The binder covers a patch of helices and adjoining loops on nicotine blue oxidoreductase from Paracoccaceae, a surface that mixes nonpolar side chains, charged groups and exposed backbone.

Target sequence, possibly one domain of the protein: MTTIVLLAAGASRRFGSTCKLQAPYWGKPLIRHAAQAILATGLPALAVTADPAVENLLPEFRIVRSIGPQSQSLRAGLGAVDDDRALVVLGDMPHVNAALLLRLAAAPAPAAASDGDRITPPASLPRSMFADIARLSGDQGAGAVLRTRPDLHRVHVDTWLLRDVDRPDDLY

Starting design, a 66-residue minibinder: SKEKKLKYLKEVYANLEEVLDRALKIFKEAVKEGDKMKADWTYEMIKTLIANMEKLAREIEELEKQ

Backbone model:
């Protein structure tokens, strides 16, 4: 079975003092897009955040609290997974949908979304990779380990599905 | 196998039921509090969950008939 890990703990320096995950995007808070795609899969899910405002937007999720850089949030989330696989989803990628997540969960692991140029979450990680991921530091993400894997299964998607929101201008 | 796939689909269905129950509670509370935006996106979520559960129930039924 696969547990989905929603990463929602990152600070956004490019958004100034306001958390980007709370910002309105297409009629709801940014984080709700990824959250609702996850919930629609019917797979077990947890979310990693230490921000009470973000947690309040995720009442359906088991919350794993983590303070620190992106690599620490990923480590904390994977540490809470009991399943043989984790499917990592970034909270700032609002166009990821349930169909993509289910394709990744069904693919041979490791699997990652790719638009031809990038290998990025959403990505399915076998438990055997959790130790390698746990050694990441700073702002490193799962892509750093995934790109070294010759057995990586790429799930091709339109680049629009992998769009992230990093700046206020990205909200428009 | 058929047995493994049926077990998987039934587990997914049960989890969707649990998520739907939580979403209904959140929706009712958002309405009580007058939080229109939260009520609106929770209502959207409820519709999606029901559609997915209906599709999954048909898939389970079809697989059981094989």
């Amino acid at each position: 079975m696969t547990t989905i890990v929603l990463l929602a703990a990152g600070a956004s320096r490019r958004f100034g003092s306001t958390c980007k995950l709370q910002a309105p995007y297409w009629g709801k808070p940014l984080i709700r897009h990824a959250a609702q795609a996850i919930l629609a899969t019917g797979l077990p899910a947890l979310a990693v955040t230490a921000d009470p405002a973000v947690e309040n937007l995720l009442p359906e999720f088991r919350i794993v609290r983590s303070i620190g850089p992106q690599s620490q949030s990923l480590r904390a989330g994977l540490g809470a997974v009991d399943d043989d696989r984790a499917l990592v989803v970034l909270g700032d990628m609002p166009h990821v949908n349930a169909a993509l997540l289910l394709r990744l969960a069904a693919a041979p692991a490791p699997a990652a979304a790719s638009d031809g140029d990038r290998i990025t979450p959403p990505a399915s990680l076998p438990r055997s990779m959790f130790a390698d991921i746990a050694r990441l530091s700073g702002d490193q993400g799962a892509g750093a380990v995934l790109r070294t894997r010759p057995d990586l299964h790429r799930v091709h998607v339109d680049t629009w599905l992998l769009r992230d929101v990093d700046r206020p201008d990205d909200l428009y | 196998s058929k047995e493994k796939k049926l077990k998987y689909l039934k587990e997914v269905y049960a989890n969707l039921e649990e998520v739907l129950d939580r979403a209904l509670k959140i929706f009712k509370e958002a309405v009580k509090e007058g939080d229109k935006m939260k009520a609106d996106w929770t209502y959207e979520m409820i519709k999606t969950l029901i559609a997915n559960m209906e599709k999954l129930a048909r898939e389970i039924e079809e697989l059981e008939k094989q």

All structures and binding effects here are computed predictions, with no experimental measurement behind them. Each variant is made from the template, meaning the best design so far, and compared with it.

## Proline at 44

Q: What follows from E44->P in the binder's second helix?

A: The predicted effect is negative. E44 forms a salt bridge with target K28, whereas the variant has no reliably modelled binding position. Proline removes the charge and lacks the backbone NH that a helix needs, and either could be responsible. E44 stays.

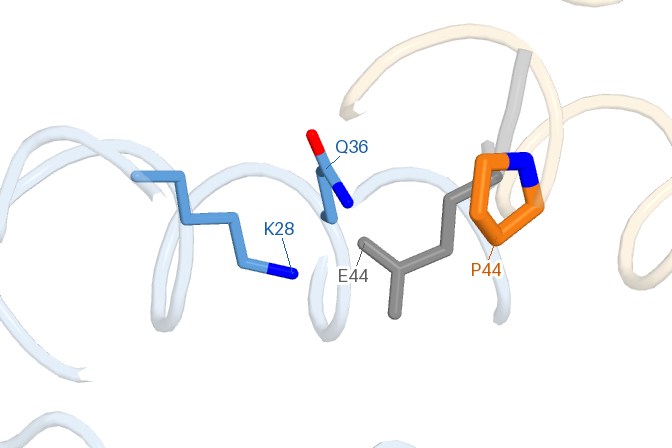
Binder E44->P near target K28 and Q36, with the old side chain gray, the new one orange and target residues blue. Only one of the repeated predictions is pictured each time, with dashes for its possible hydrogen bonds; the text counts only contacts that most of the models share.

## Serine at 52

Q: How does N52->S, further along that helix, fare?

A: It brings a large predicted loss. Binder N52 hydrogen bonds to the backbone of target A40, and with serine the complex becomes uncertain. Serine may be too short to make a bond that seems to matter in this template, so N52 is kept.

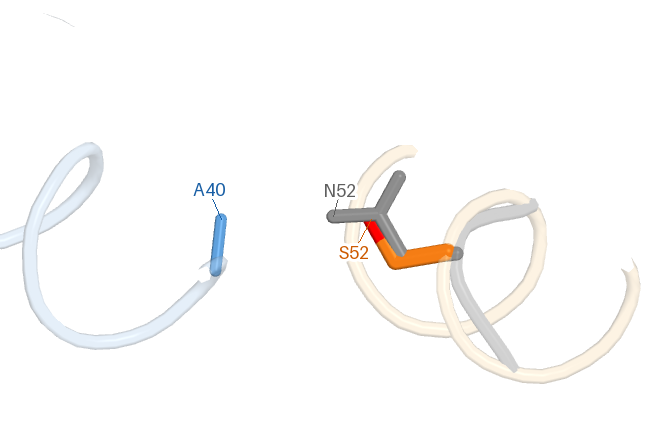
Binder N52->S beside target A40, with the variant overlaid on the template's pose.

## Serine at 12

Q: What does V12->S do in the binder's first helix?

A: This replacement is predicted to be deleterious. Valine rests against target G42, which serine only grazes. Glycine has no side chain to offer, so the binder probably has to supply the nonpolar bulk here. The template is unchanged.

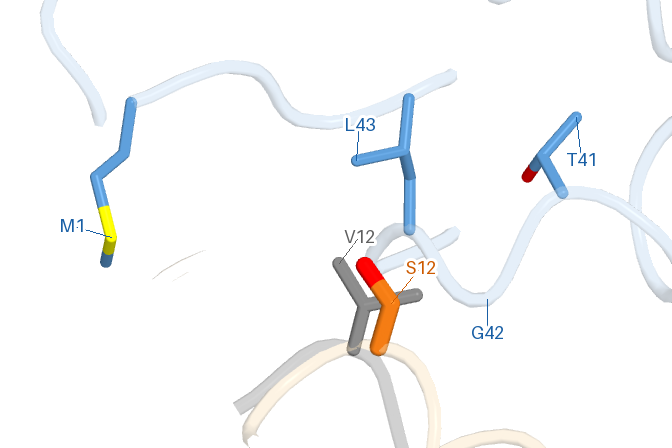
Binder V12->S with target M1, T41, G42 and L43.

## Positions 19 and 41

Q: What happens when V19->M and W41->N are made together?

A: The predicted effect is strongly negative. In the template, first-helix V19 touches target L39, and second-helix W41 lies across target K28, P29 and R32. The variant finds no dependable placement. Losing the broad indole ring is a plausible cause, but the two replacements cannot be separated, and both are dropped.

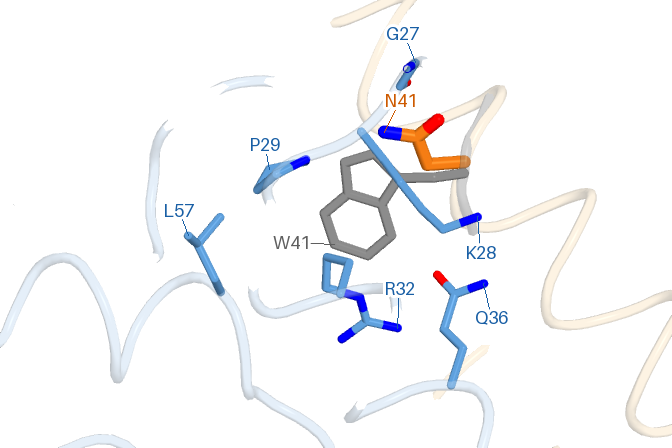
Binder W41->N near target K28, P29 and R32, superimposed on the template's pose.

## Phenylalanine at 8

Q: What is the effect of Y8->F, early in the binder's first helix?

A: It is predicted to be neutral. Both rings sit against target M1 and L43, which suggests that the tyrosine hydroxyl adds little. The template retains Y8.

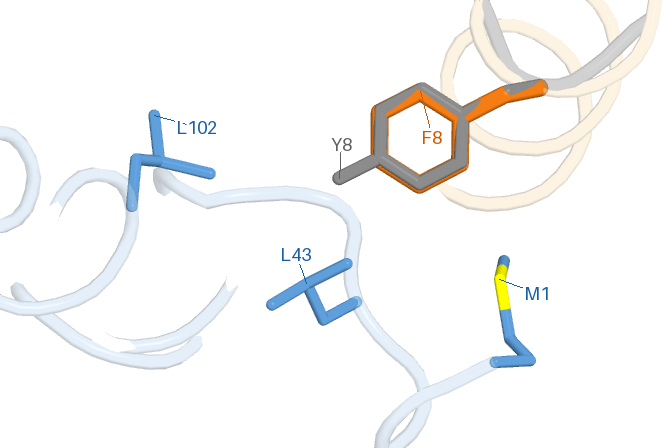
Binder Y8->F with target M1, L43 and L102.

## Positions 15 and 16

Q: How does the first helix respond to N15->V with L16->V?

A: A large loss is predicted. Binder N15 touches target G42 and hydrogen bonds to its backbone, while binder L16 covers target A40 and G42. With the valines, the binding arrangement is unresolved. Valine cannot make that side-chain hydrogen bond, is shorter than leucine and suits helices less well, though each replacement's share is unknown. Neither is kept.

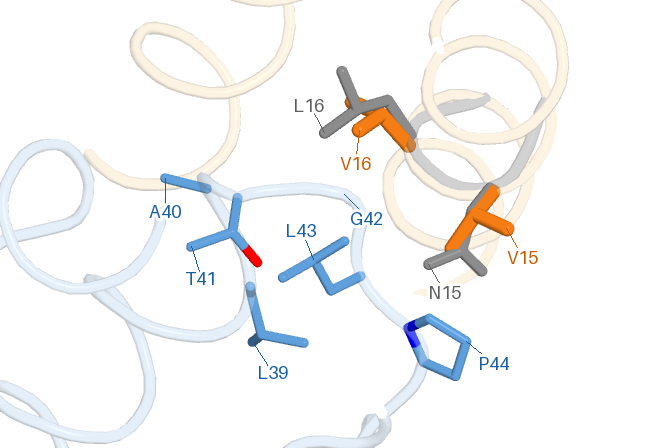
Binder N15->V and L16->V near target A40, T41 and G42, overlaid on the template's pose.

## Lysine at 16

Q: What does the single replacement L16->K do?

A: It is predicted to be strongly deleterious. Leucine's contact with target A40 and G42 gives way to a complex that cannot be modelled with confidence. These small, uncharged residues offer lysine no countercharge, so a nonpolar side chain probably fits better. L16 remains.

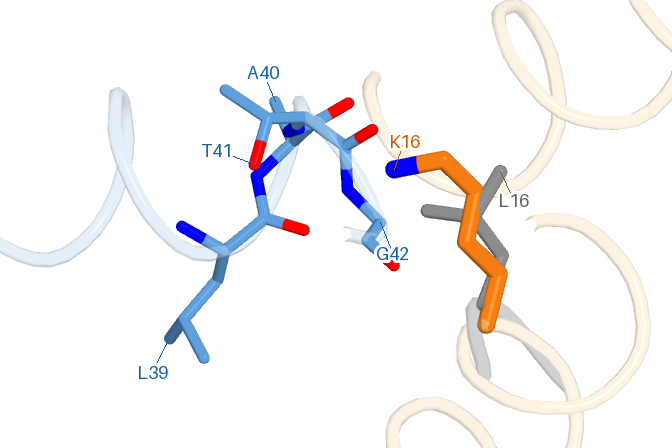
Binder L16->K facing target A40 and G42, placed in the template's pose.

## Positions 26 and 38

Q: What comes of combining I26->Y and K38->M?

A: The pair gives a large predicted loss. First-helix I26 leans on target P59 and E60, and second-helix K38 just brushes target N56. The variant's position on the target is uncertain. Tyrosine may be too bulky, but the methionine could also contribute, and both are discarded.

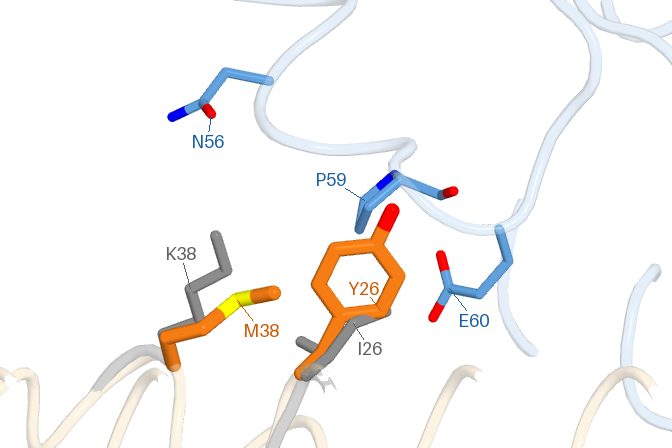
Binder I26->Y and K38->M with target N56, P59 and E60, superimposed on the template's pose.

## Leucine at 52

Q: How does N52->L compare with the template?

A: The predicted effect is strongly negative, and no trustworthy binding position emerges. Leucine is close to asparagine in size but cannot hydrogen bond to the backbone of target A40. Together with the serine variant, this suggests that the present template depends on that bond. N52 stays.

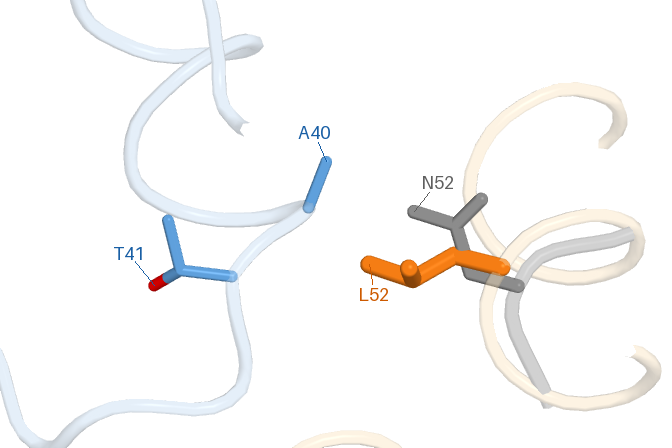
Binder N52->L near target A40 and T41, overlaid on the template's pose.

## Asparagine at 19

Q: What does V19->N do in the binder's first helix?

A: It yields a predicted gain. Valine simply touches target L39, whereas asparagine keeps that contact and adds a hydrogen bond to the L39 backbone. Pairing an amide with an exposed backbone group likely explains the benefit. This variant becomes the template.

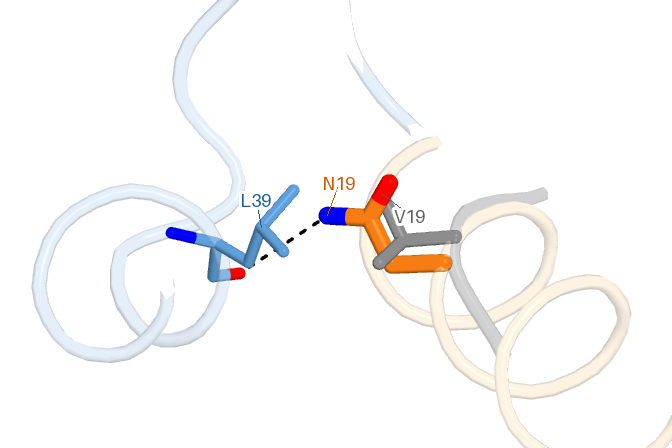
Binder V19->N beside target L39.

## Leucine at 12

Q: With N19 in place, what is the result of V12->L?

A: The replacement is predicted to be beneficial. Leucine holds valine's contact with target G42 and extends to target L43. Binder N19 stops packing against target L39 but keeps its hydrogen bond. The order of serine, valine and leucine suggests that nonpolar reach helps at position 12. L12 is carried forward.

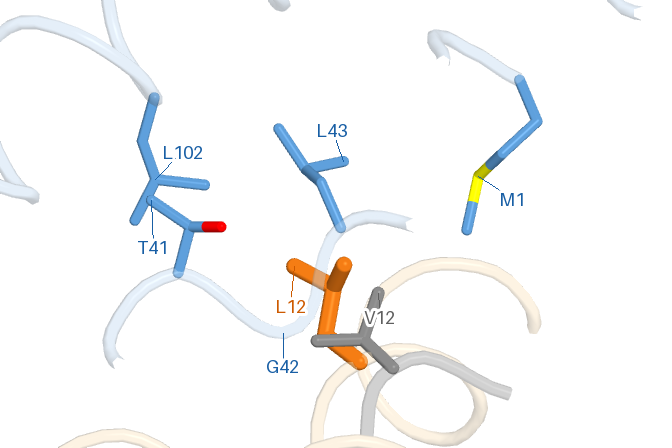
Binder V12->L with target G42, L43 and their neighbours.

## Tryptophan at 26

Q: How does I26->W fare on the binder's first helix?

A: The result is a predicted loss. Tryptophan meets target P59 and E60 just as isoleucine does, and binder N19 regains its packing against target L39. The contacts do not explain the decline. The template keeps I26.

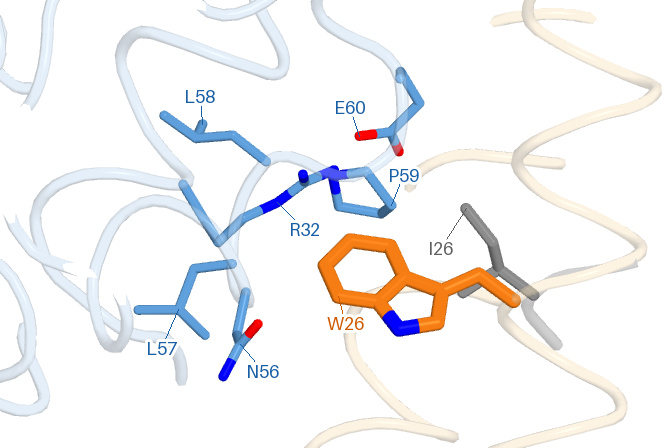
Binder I26->W near target L57, P59 and E60.

## Aspartate at 44

Q: What follows from shortening a second-helix acid with E44->D?

A: Predicted binding is essentially unchanged. Aspartate preserves the salt bridge with target K28 and adds a hydrogen bond to target Q36, without a net benefit. Either acid appears to serve, and E44 stays.

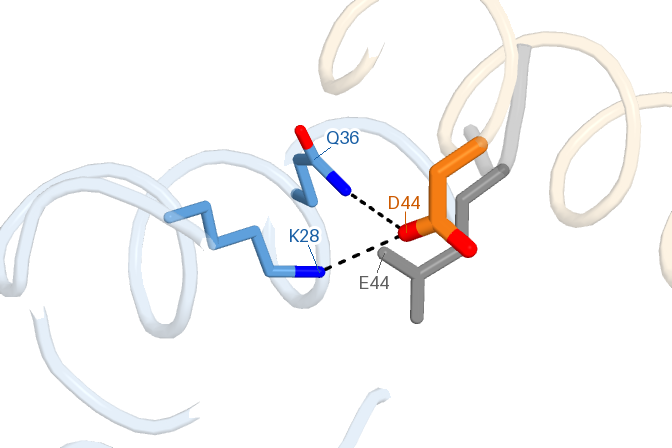
Binder E44->D with target K28 and Q36.

## Positions 28 and 45

Q: What happens with K28->D in the binder's first helix and M45->D in its second?

A: Together they produce a predicted gain. Binder position 28 has no lasting target contact before or after. M45 lies against target Q36 and L39, while D45 gives up L39, still touches Q36, hydrogen bonds to it and forms a salt bridge with target R32. D45 also sits near the like charge of target E60. Elsewhere, binder T48 comes against target Q36, and binder N52 loses its hydrogen bond to target A40.

The new polar contacts offer a plausible explanation, but neither replacement is tested alone. Both enter the template.

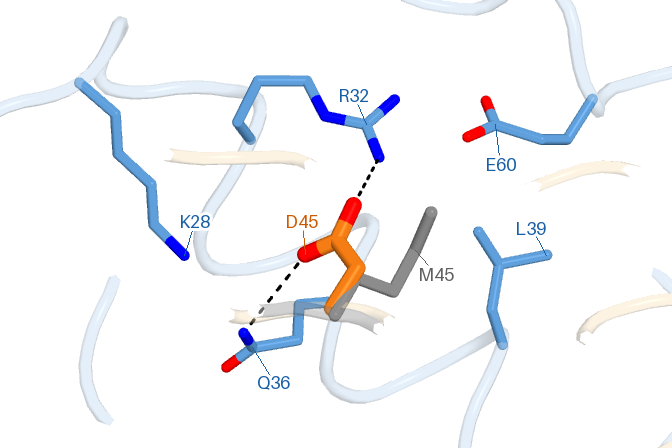
Binder M45->D among target R32, Q36, L39 and E60.

## Positions 17 and 52

Q: What is the effect of E17->G together with N52->A?

A: The combination is predicted to be neutral. First-helix position 17 makes no consistent target contact as either residue. Binder N52 now only rests on target A40, and alanine scarcely reaches it. With the hydrogen bond already gone, position 52 may matter less than it did earlier, although the accompanying glycine clouds the comparison. Neither replacement is adopted.

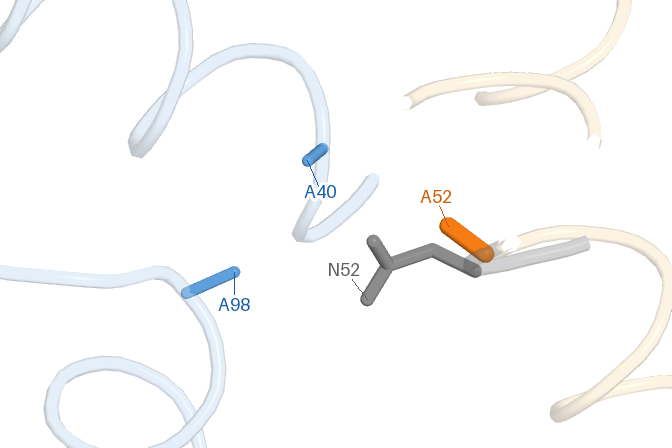
Binder N52->A with target A40 and A98.

## Glutamate at 47

Q: What does the charge reversal K47->E do in the binder's second helix?

A: The predicted effect is negligible. Neither side chain holds a contact with the target, which probably explains the indifference to charge. K47 is retained.

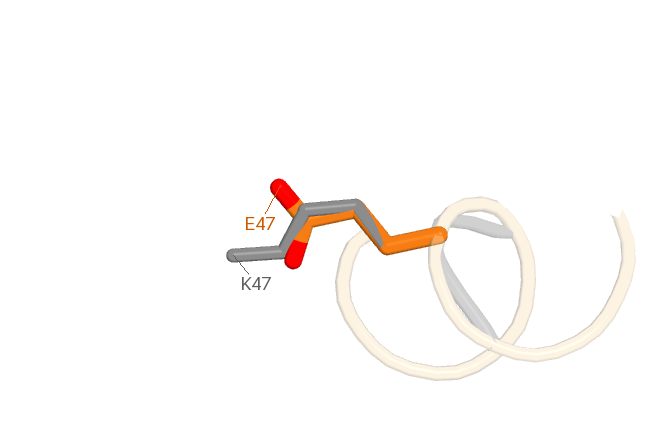
Binder K47->E, with no target residue near enough to be drawn.

## The resulting design

The best design carries V12->L, V19->N, K28->D and M45->D. It shows a large predicted gain over the start, and its interface is modelled with confidence.

Final sequence: SKEKKLKYLKELYANLEENLDRALKIFDEAVKEGDKMKADWTYEDIKTLIANMEKLAREIEELEKQ

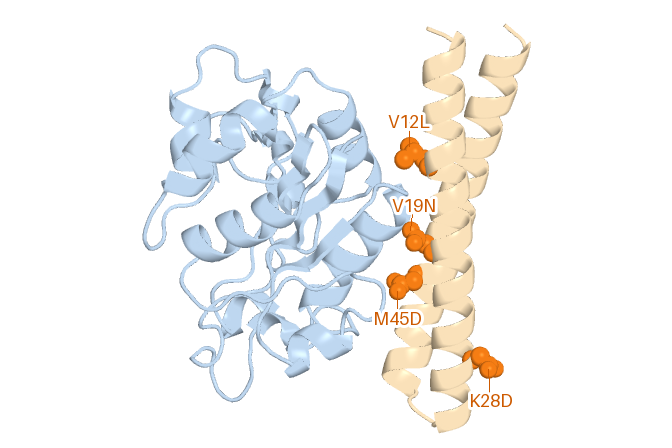
The final complex, with the target pale blue, the binder pale orange and the side chains that differ from the start as orange spheres.

The predictions favor a first helix that combines nonpolar cover with amides directed at the target's backbone. Binder L12 covers target G42 and L43, and binder L16 covers target A40, T41 and G42. Asparagines at binder positions 15 and 19 hydrogen bond to the backbone of target G42 and L39, respectively. At the edges, either tyrosine or phenylalanine at binder position 8 meets target M1, and binder R22 and I26 rest on target E60.

On the second helix, the favored design lays W41 across target K28, P29, R32 and L57, and places D45 against target R32 and Q36. Support for those two choices comes from contacts and paired replacements only. Either acid is tolerated at binder position 44, though its salt bridge is not among the final design's listed contacts.

The predictions argue against serine at binder position 12, lysine at 16, tryptophan at 26 and proline at 44. They also favor keeping asparagine at 52 wherever it hydrogen bonds to the backbone of target A40.